Mutating an antibody Fv against an Rx N-terminal domain-containing protein

The target is an Rx N-terminal domain-containing protein from Eubacteriales, or possibly one domain of it. The site spans helices and neighboring loops, where many acidic side chains lie among a few hydrophobic ones.

Target sequence: MEKVQSNANSKKEGTKKEGRKVQTDADVKKKAVKLVISHLKKKIAKEFSGSELVRQWVEEMEKLLEKEEFELAEYMRMRRELNDIIERIMDEEMRFKLRDSWYSFGRALDKKVKKY

Starting Fv sequence: VH: EVQLQESGPSLVKPSQTLSLTCSVTGDSVSRQIWSWIRKFPGNKLEYMGYIRRSGRTYYHPSLKSRISITRDTSKNQYYLQLNSVTTEDTATYYCARAQGDYWGQGTSVTVSS VL: DIVLTQSPATLSVTPGDSVSLSCRASQSIGKFLHWYQQKSHESPRLLIKYARTLDSGIPSRFSGSGSGTDFTLSINSVETEDFGMYFCQQLYDGAFTFGGGTKLEIK

Modelled complex:
Amino acid sequence: MEKVQSNANSKKEGTKKEGRKVQTDADVKKKAVKLVISHLKKKIAKEFSGSELVRQWVEEMEKLLEKEEFELAEYMRMRRELNDIIERIMDEEMRFKLRDSWYSFGRALDKKVKKY
Amino acid sequence: EVQLQESGPSLVKPSQTLSLTCSVTGDSVSRQIWSWIRKFPGNKLEYMGYIRRSGRTYYHPSLKSRISITRDTSKNQYYLQLNSVTTEDTATYYCARAQGDYWGQGTSVTVSS
Amino acid sequence: DIVLTQSPATLSVTPGDSVSLSCRASQSIGKFLHWYQQKSHESPRLLIKYARTLDSGIPSRFSGSGSGTDFTLSINSVETEDFGMYFCQQLYDGAFTFGGGTKLEIK
């Protein structure tokens, strides 16, 4: 079990050296979520029953990703909302494909800065 | 452009089976989800059921014992059968794409002796 | 079962008026609600998808709002072609229930 908030609490801001910032767990999670969103947008490019509601959800998620601060609770709420939408998608094949995005979102939120 | 057209009898006797055909052009019956809806006298709409791309069906619970929705992909058609009809099944029947964006013109069916 | 209650049952207006039609769900349905228009001797016409998205080709004077249990269809400056029946439909469960409809008629 990884403590997402522990990096925000125990780490100082990245040392400013040559204009670079130290990557945080929040940075890693946001990057991974952006990738999940990118793939999700491709899955909903074609119209199907419910696709418009997924697009509305994507727009809200993109606004959240633009915020400077990272609040895991907000991301978890968005993930629960996505599940509610997906489970009511009429098309079985699309429901299955979209569930994969939902799982990938969960994995993205588990990511941390790697130790080598 | 997607078009749907219902066809079948306008008069059916009680206890008989109502059989309707929806002919689809501009789209493939095997690639979409297709539904049957009816409008009763008095402007009440009832969603009867649908057939999925896999061929699996959903039926409204009140109709489940008497309804069947099937398709023939080679003819690009799908069908409604409603068994043991009564006068309460008198309605205008519509076929529609499940998204709700394309509907047939509707066919009026009267159940009367 | 989910029940959709539309109000008012009949709304009498003069062309040019702006109006709002209500649809209330017996339980939360999120944004899983469509709005349809049906004129005499015509098939239903999809207006609004998932509470607020206009279907292709629908005039911008139509708009939808709401989520959960309370939903509104608004028509800004009613035109003579807008008179007819309006139905909401929930897409939250497999029953896909319709509301009882609102008749929009000329005053």

Binder residues are marked HC (heavy chain) or LC (light chain), and unmarked numbered residues belong to the target. Numbering is sequential along each chain, not by an antibody scheme. All structures and binding outcomes here are computed, not measured.

1. The first step is LC Phe32Ile + Arg52Trp + Phe96Leu. In the parent sequence, LC Phe32 (CDR-L1) lies against Leu53, Ile85 and Arg88, LC Arg52 (CDR-L2) against Gln56, and LC Phe96 (CDR-L3) against Met90. Taken together, the mutations appear to disfavor predicted binding. The isoleucine loses Ile85 and the tryptophan finds no lasting partner, while the leucine keeps Met90. New contacts from HC Gln99 to Phe48 and LC Lys31 to Gln56 apparently do not compensate.

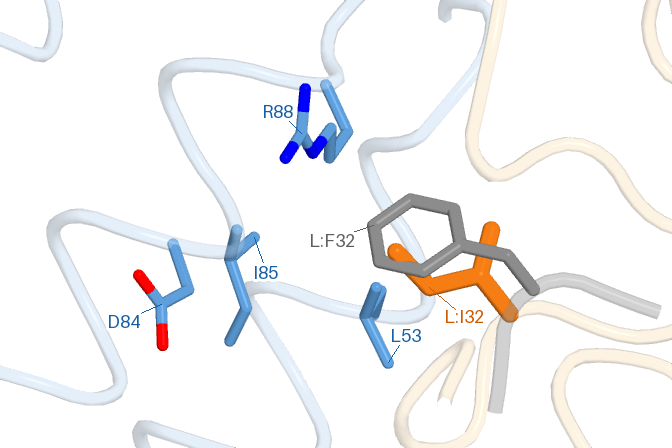
LC Phe32Ile is shown with the old side chain gray, the new one orange, and target Leu53, Asp84, Ile85 and Arg88 blue. Dashes in these pictures mark polar contacts in a single prediction; some don't hold up in repeat predictions, and the text doesn't count them.

2. LC Phe32Ile alone replaces the ring that meets Leu53, Ile85 and Arg88. The variant's engagement with the target is predicted to fade sharply. No reliable bound arrangement emerges, suggesting that a smaller, branched side chain covers this patch poorly. The contacts do not explain why step 1, which includes this mutation, costs less.

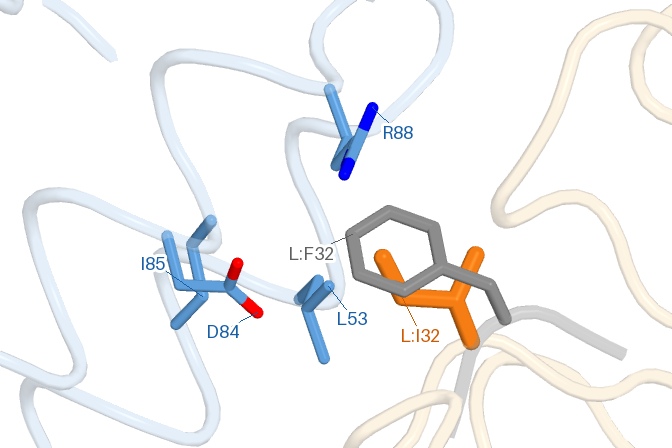
LC Phe32Ile is shown beside target Leu53, Ile85 and Arg88.

3. This step is LC Lys31Glu + Tyr50Gln + Tyr92Asp. LC Lys31 (CDR-L1) touches Leu53 and forms a salt bridge with Glu60. LC Tyr50 (CDR-L2) hydrogen-bonds to the Gly50 backbone and covers Gly50, Glu52 and Leu53, while LC Tyr92 (CDR-L3) rests on and hydrogen-bonds to Arg88. The computed binding result is a large loss relative to the parent sequence. The variant cannot be placed with confidence. Adding acids near an acidic surface and removing aromatic rings may both contribute.

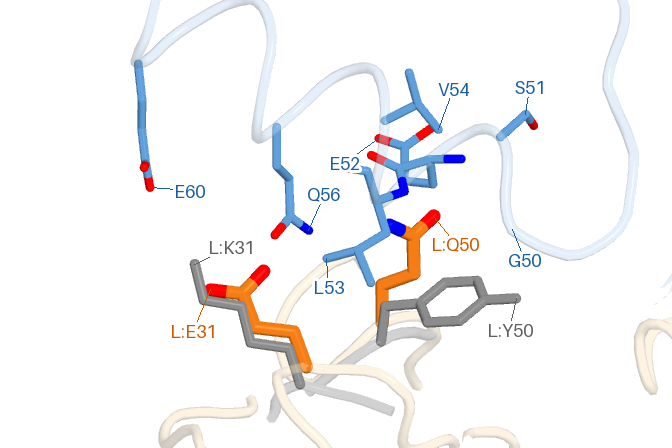
LC Tyr50Gln + Lys31Glu is overlaid on the parent pose near target Gly50, Glu52, Leu53 and Glu60.

4. HC Gln99Asp changes a CDR-H3 residue that leans on Ser49 in a target loop. For predicted binding, the mutation is beneficial, and it enters the parent sequence. The aspartate keeps the contact and adds a hydrogen bond to Ser49. Its short side chain probably sets an acceptor at a suitable distance from the serine.

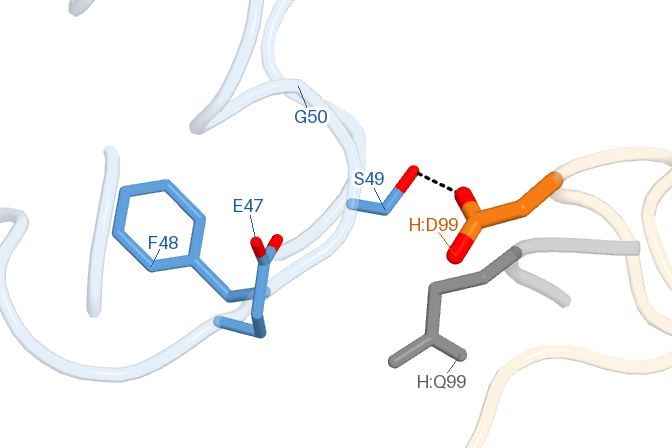
HC Gln99Asp is shown with target Glu47, Phe48, Ser49 and Gly50.

5. LC Tyr92Glu replaces a tyrosine that lies along Arg88 and holds it through side-chain and backbone hydrogen bonds. With this mutation, the target is expected to find the Fv a much looser partner. The glutamate still touches Arg88 and forms a salt bridge with it, but those hydrogen bonds go, as does the one from HC Ser54 to Glu92. A charge pair seems a poor substitute for the tyrosine's broad ring and bonding geometry.

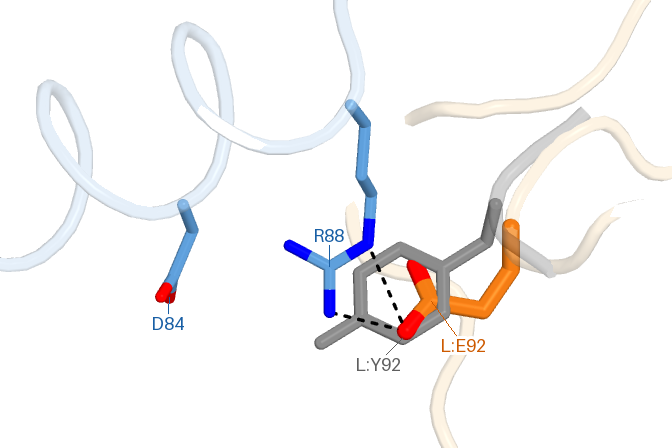
LC Tyr92Glu is shown with target Asp84 and Arg88.

6. HC Arg52Leu replaces a CDR-H2 arginine that rests against Glu92 in a salt bridge. Applied to this binder, it is predicted to be strongly detrimental to binding. The modelled complex is uncertain, plausibly because leucine offers the glutamate neither a charge nor a side-chain donor.

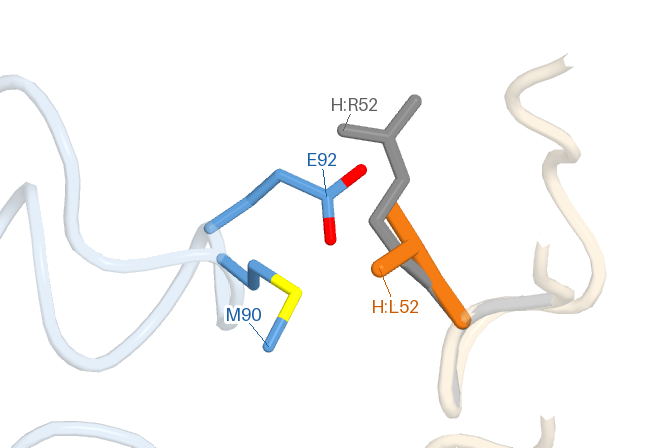
HC Arg52Leu is overlaid on the parent pose beside target Met90 and Glu92.

7. HC Arg52Leu + LC Lys31Gly + LC Phe32Trp alters the arginine paired with Glu92, the lysine at Leu53 and Glu60, and the ring on Leu53, Ile85 and Arg88. As a set, these appear to disfavor predicted binding heavily. No dependable pose results. HC Arg52Leu alone is already costly, so this step says little about the LC mutations.

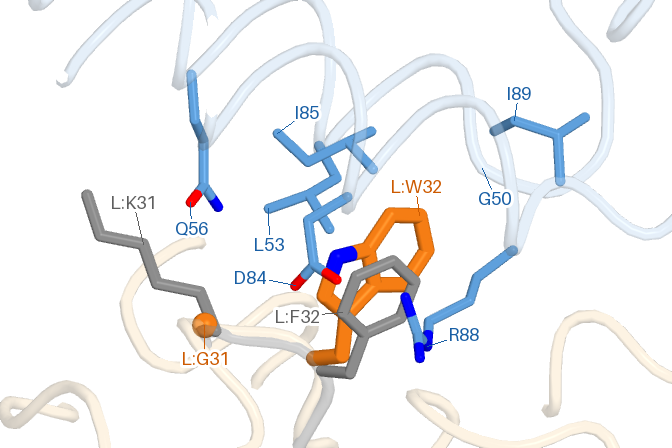
LC Phe32Trp + Lys31Gly is overlaid on the parent pose near target Leu53, Ile85, Arg88 and Ile89.

8. Next is HC Tyr50Ile + HC Arg53Asn + LC Tyr92Asp. In CDR-H2, HC Tyr50 contacts Met90 and HC Arg53 pairs with Asp91, while LC Tyr92 holds Arg88. The variant's modelled engagement fades markedly. The isoleucine loses Met90, the asparagine only grazes Asp91 and Glu92, and the aspartate hardly reaches Arg88. Salt bridges appear from LC Lys31 to Glu81 and LC Asp93 to Arg95, but CDR-L2 loses contacts with Gln56 and Glu59. The shorter side chains probably unsettle the interface as a whole.

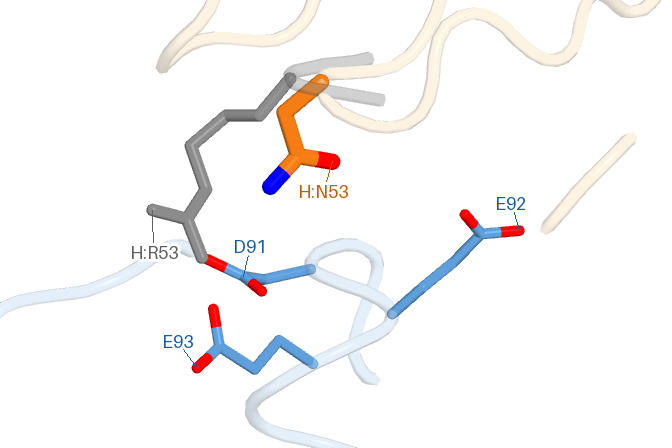
HC Arg53Asn is shown with target Asp91, Glu92 and Glu93.

9. This step is LC Lys49Gln + Tyr50Lys + Phe96Tyr. Framework LC Lys49 brushes Glu52 and Gln56, and LC Phe96 meets Met90. LC Tyr50 covers Gly50, Glu52 and Leu53, with hydrogen bonds to Gly50 and Gln56. Computed binding shows a large loss relative to the parent sequence. The new contacts cannot be assigned reliably. Loss of the LC Tyr50 ring is a plausible cause, though it is not isolated here.

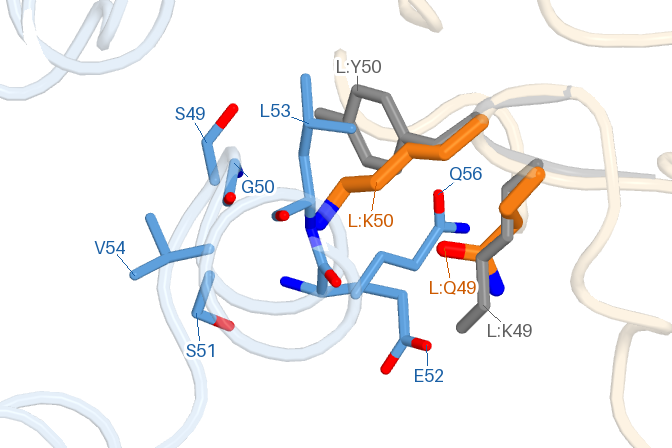
LC Tyr50Lys + Lys49Gln is overlaid on the parent pose near target Gly50, Glu52, Leu53 and Gln56.

10. LC Lys31Gly + Phe32Trp + Ala95Pro changes the lysine at Leu53 and Glu60, the ring on Leu53, Ile85 and Arg88, and a CDR-L3 alanine with no stable contact. For predicted binding, the combination is highly beneficial, and all three mutations join the parent sequence. The tryptophan keeps the old ring's partners and also reaches Gly50 and Ile89. The glycine gives up the Glu60 salt bridge and only skims Leu53, and the proline has no regular partner. The larger ring probably fills the hydrophobic patch better, while glycine and proline may adjust the loops, but their shares cannot be separated.

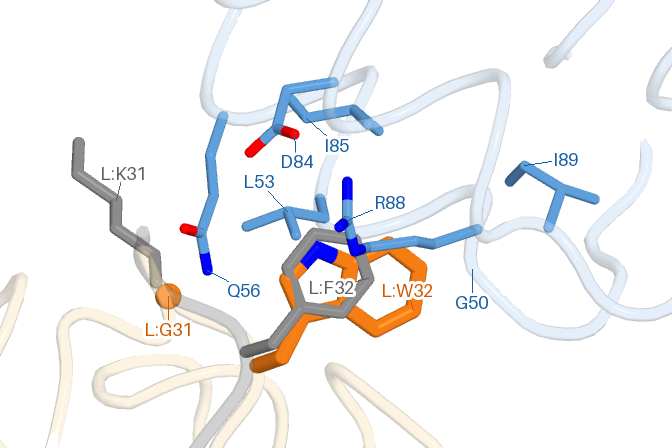
LC Phe32Trp + Lys31Gly is shown with target Gly50, Leu53, Ile85, Arg88 and Ile89.

11. LC Tyr50Leu replaces the tyrosine that covers Gly50, Glu52 and Leu53 and hydrogen-bonds to Gly50 and Gln56. The target is expected to find this variant a far looser partner. Leucine touches the same patch but makes neither hydrogen bond, and LC Tyr92 loses hold of Asp84. Hydrophobic contact alone seems insufficient here.

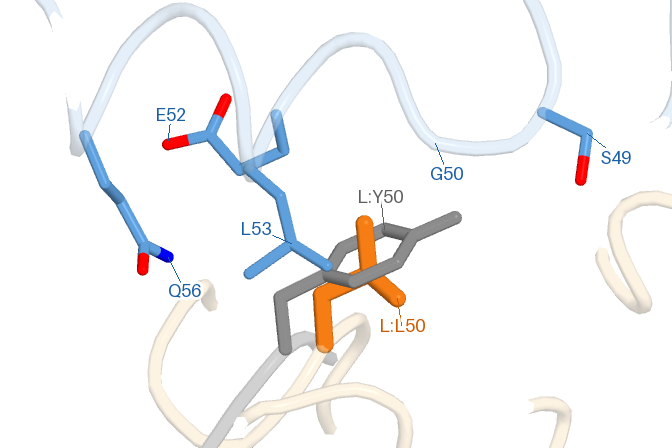
LC Tyr50Leu is shown with target Gly50, Glu52, Leu53 and Gln56.

12. Next is HC Arg53Glu + LC Arg52Lys + LC Thr53Ala. HC Arg53 pairs with Asp91 and Glu93, LC Arg52 touches Gln56 and pairs with Glu59, and LC Thr53 (CDR-L2) hydrogen-bonds to Glu52 and Gln56. The set is predicted to be very detrimental to binding. The glutamate puts a like charge near Asp91, the lysine keeps Gln56 but loses Glu59, and the alanine merely touches Glu52. Neighboring HC contacts with Asp91 and Glu92 also go. Repulsion and lost polar bonds probably add up.

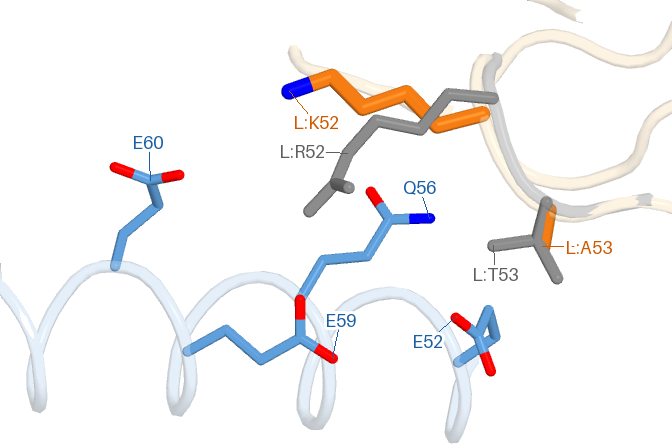
LC Thr53Ala + Arg52Lys is shown with target Glu52, Gln56 and Glu59.

13. HC Ile33Lys + LC Tyr50His + LC Thr53Arg alters the CDR-H1 isoleucine on Met90 and Asp91, the tyrosine over Gly50, Glu52 and Leu53, and the threonine bonded to Glu52 and Gln56. Together they appear to disfavor predicted binding strongly, and no trustworthy complex emerges. Positive charge may suit this site broadly yet fit badly where compact side chains sit close to the target.

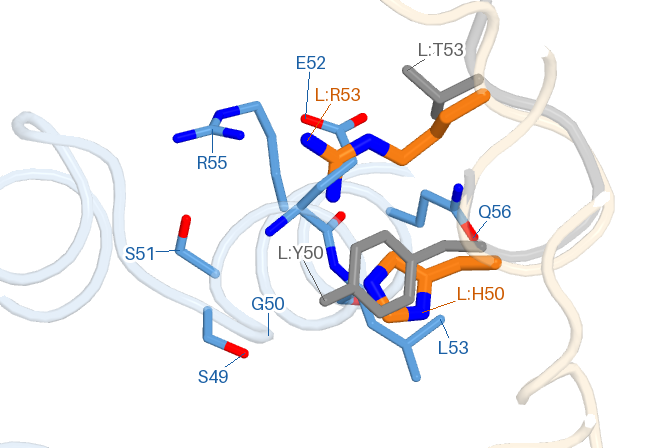
LC Tyr50His + Thr53Arg is overlaid on the parent pose near target Gly50, Glu52, Leu53 and Gln56.

14. LC Tyr50Asp replaces the ring lying over Gly50, Glu52 and Leu53. The variant's engagement is predicted to fade steeply, and its placement is unresolved. Aspartate likely lacks the reach to bond with Gly50, and it would bring negative charge near Glu52.

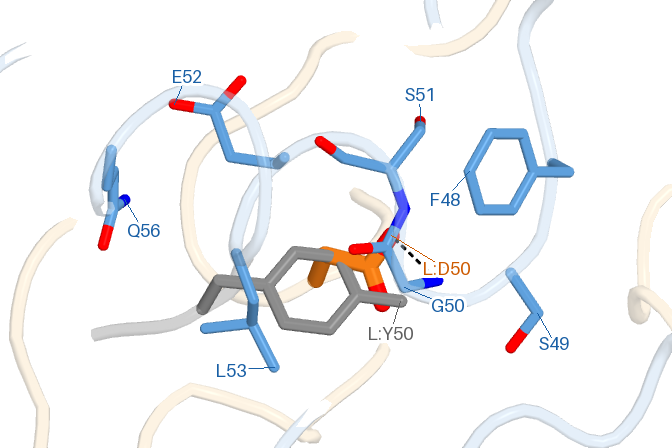
LC Tyr50Asp is shown with target Gly50, Glu52, Leu53 and Gln56.

15. This step is HC Tyr50Gly + HC Arg56Glu + LC Lys49Gln. HC Tyr50 contacts Met90, HC Arg56 (CDR-H2) pairs with Glu92, and LC Lys49 lightly touches Glu47 and Gln56. The computed binding result is a large loss against the parent sequence, with no convincing pose. Uncovering Met90 and reversing a charge beside Glu92 are both likely contributors.

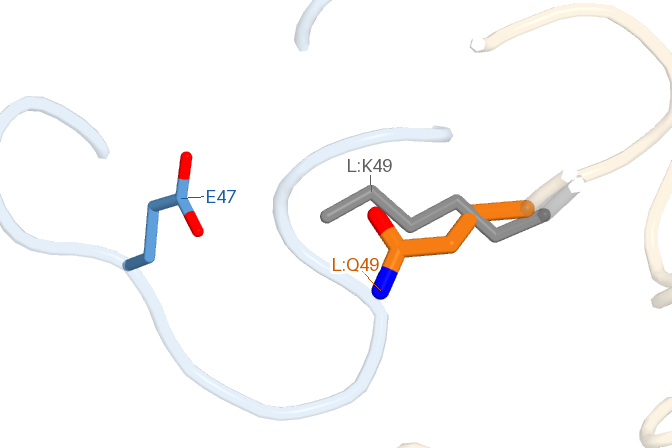
LC Lys49Gln is overlaid on the parent pose beside target Glu47.

16. HC Arg52Leu is applied to the current parent sequence, where the arginine hydrogen-bonds to the Met90 backbone and rests on Glu92. For predicted binding, it is very harmful. The Fv shifts, the leucine meets Glu87, and HC Ile33, HC Arg53 and HC Ser54 lose Asp91, Glu93 and Glu92, respectively. As step 6 also suggests, this arginine probably anchors CDR-H2.

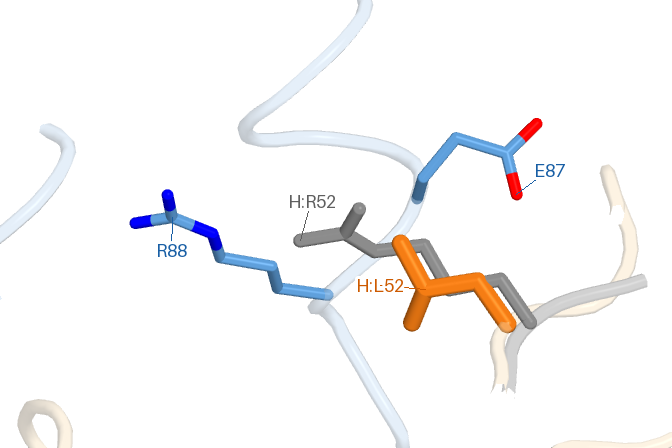
HC Arg52Leu is shown near target Glu87 and Arg88, with the old binder overlaid on the new pose.

17. HC Gln32Arg + Arg52Leu + Arg56Lys changes a CDR-H1 glutamine with no lasting contact, the arginine at Met90 and Glu92, and the arginine salt-bridged to Glu92. The target is expected to find this Fv a much looser partner, and the bound arrangement is uncertain. The new basic side chains apparently cannot make up for HC Arg52.

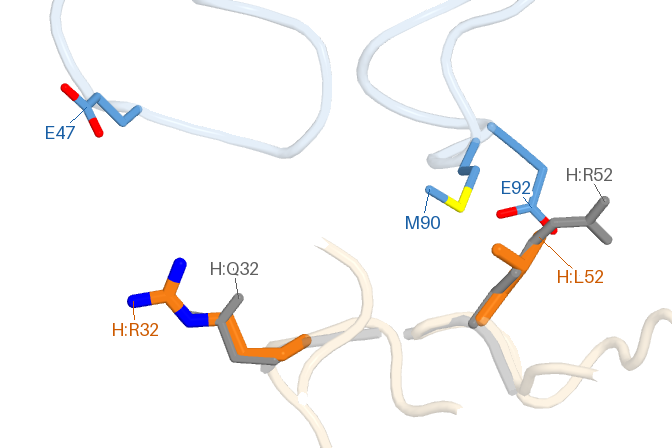
HC Arg52Leu + Gln32Arg is overlaid on the parent pose near target Glu47, Met90 and Glu92.

The best design carries HC Gln99Asp + LC Lys31Gly + LC Phe32Trp + LC Ala95Pro, from steps 4 and 10. Its interface is confidently modelled, and it is predicted to bind far better than the start.

Final sequence: VH: EVQLQESGPSLVKPSQTLSLTCSVTGDSVSRQIWSWIRKFPGNKLEYMGYIRRSGRTYYHPSLKSRISITRDTSKNQYYLQLNSVTTEDTATYYCARADGDYWGQGTSVTVSS VL: DIVLTQSPATLSVTPGDSVSLSCRASQSIGGWLHWYQQKSHESPRLLIKYARTLDSGIPSRFSGSGSGTDFTLSINSVETEDFGMYFCQQLYDGPFTFGGGTKLEIK

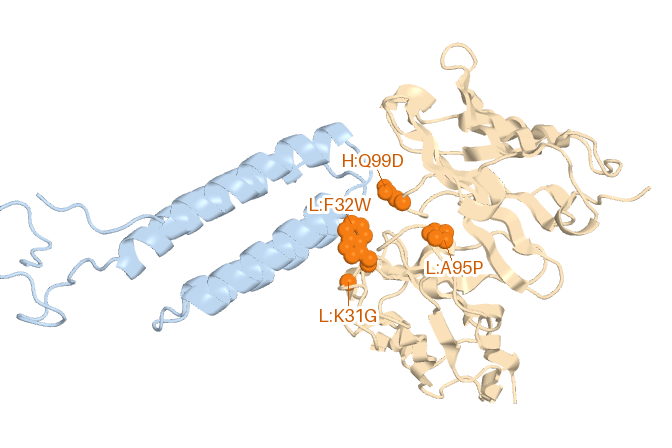
The whole final complex is shown with the target pale blue, the binder pale orange and the mutated side chains as orange spheres.

The predictions favor a basic CDR-H2 facing Asp91, Glu92 and Glu93, with HC Arg52, HC Arg53 and HC Arg56 supported by HC Ser54. Only HC Arg52 among these is tested alone. Beside them, HC Ile33, HC Tyr50, HC Ala98 and LC Phe96 give Met90 a hydrophobic surround, and Ser49 is suited by a short acceptor, HC Asp99.

On the light chain, they favor aromatic side chains: LC Trp32 over Leu53, Ile85 and Ile89 (in company with LC Gly31 and LC Pro95), LC Tyr50 bonded to Gly50, and LC Tyr92 against Asp84 and Arg88. LC Arg52 and LC Thr53 add polar contacts along Glu52, Gln56 and Glu59, whereas the Glu60 salt bridge appears dispensable.

The predictions disfavor trading these rings for smaller aliphatic or acidic side chains, replacing HC Arg52 with leucine, and combinations that set acids against the target's acids. Charge matching appears useful only where packing and hydrogen bonds are preserved.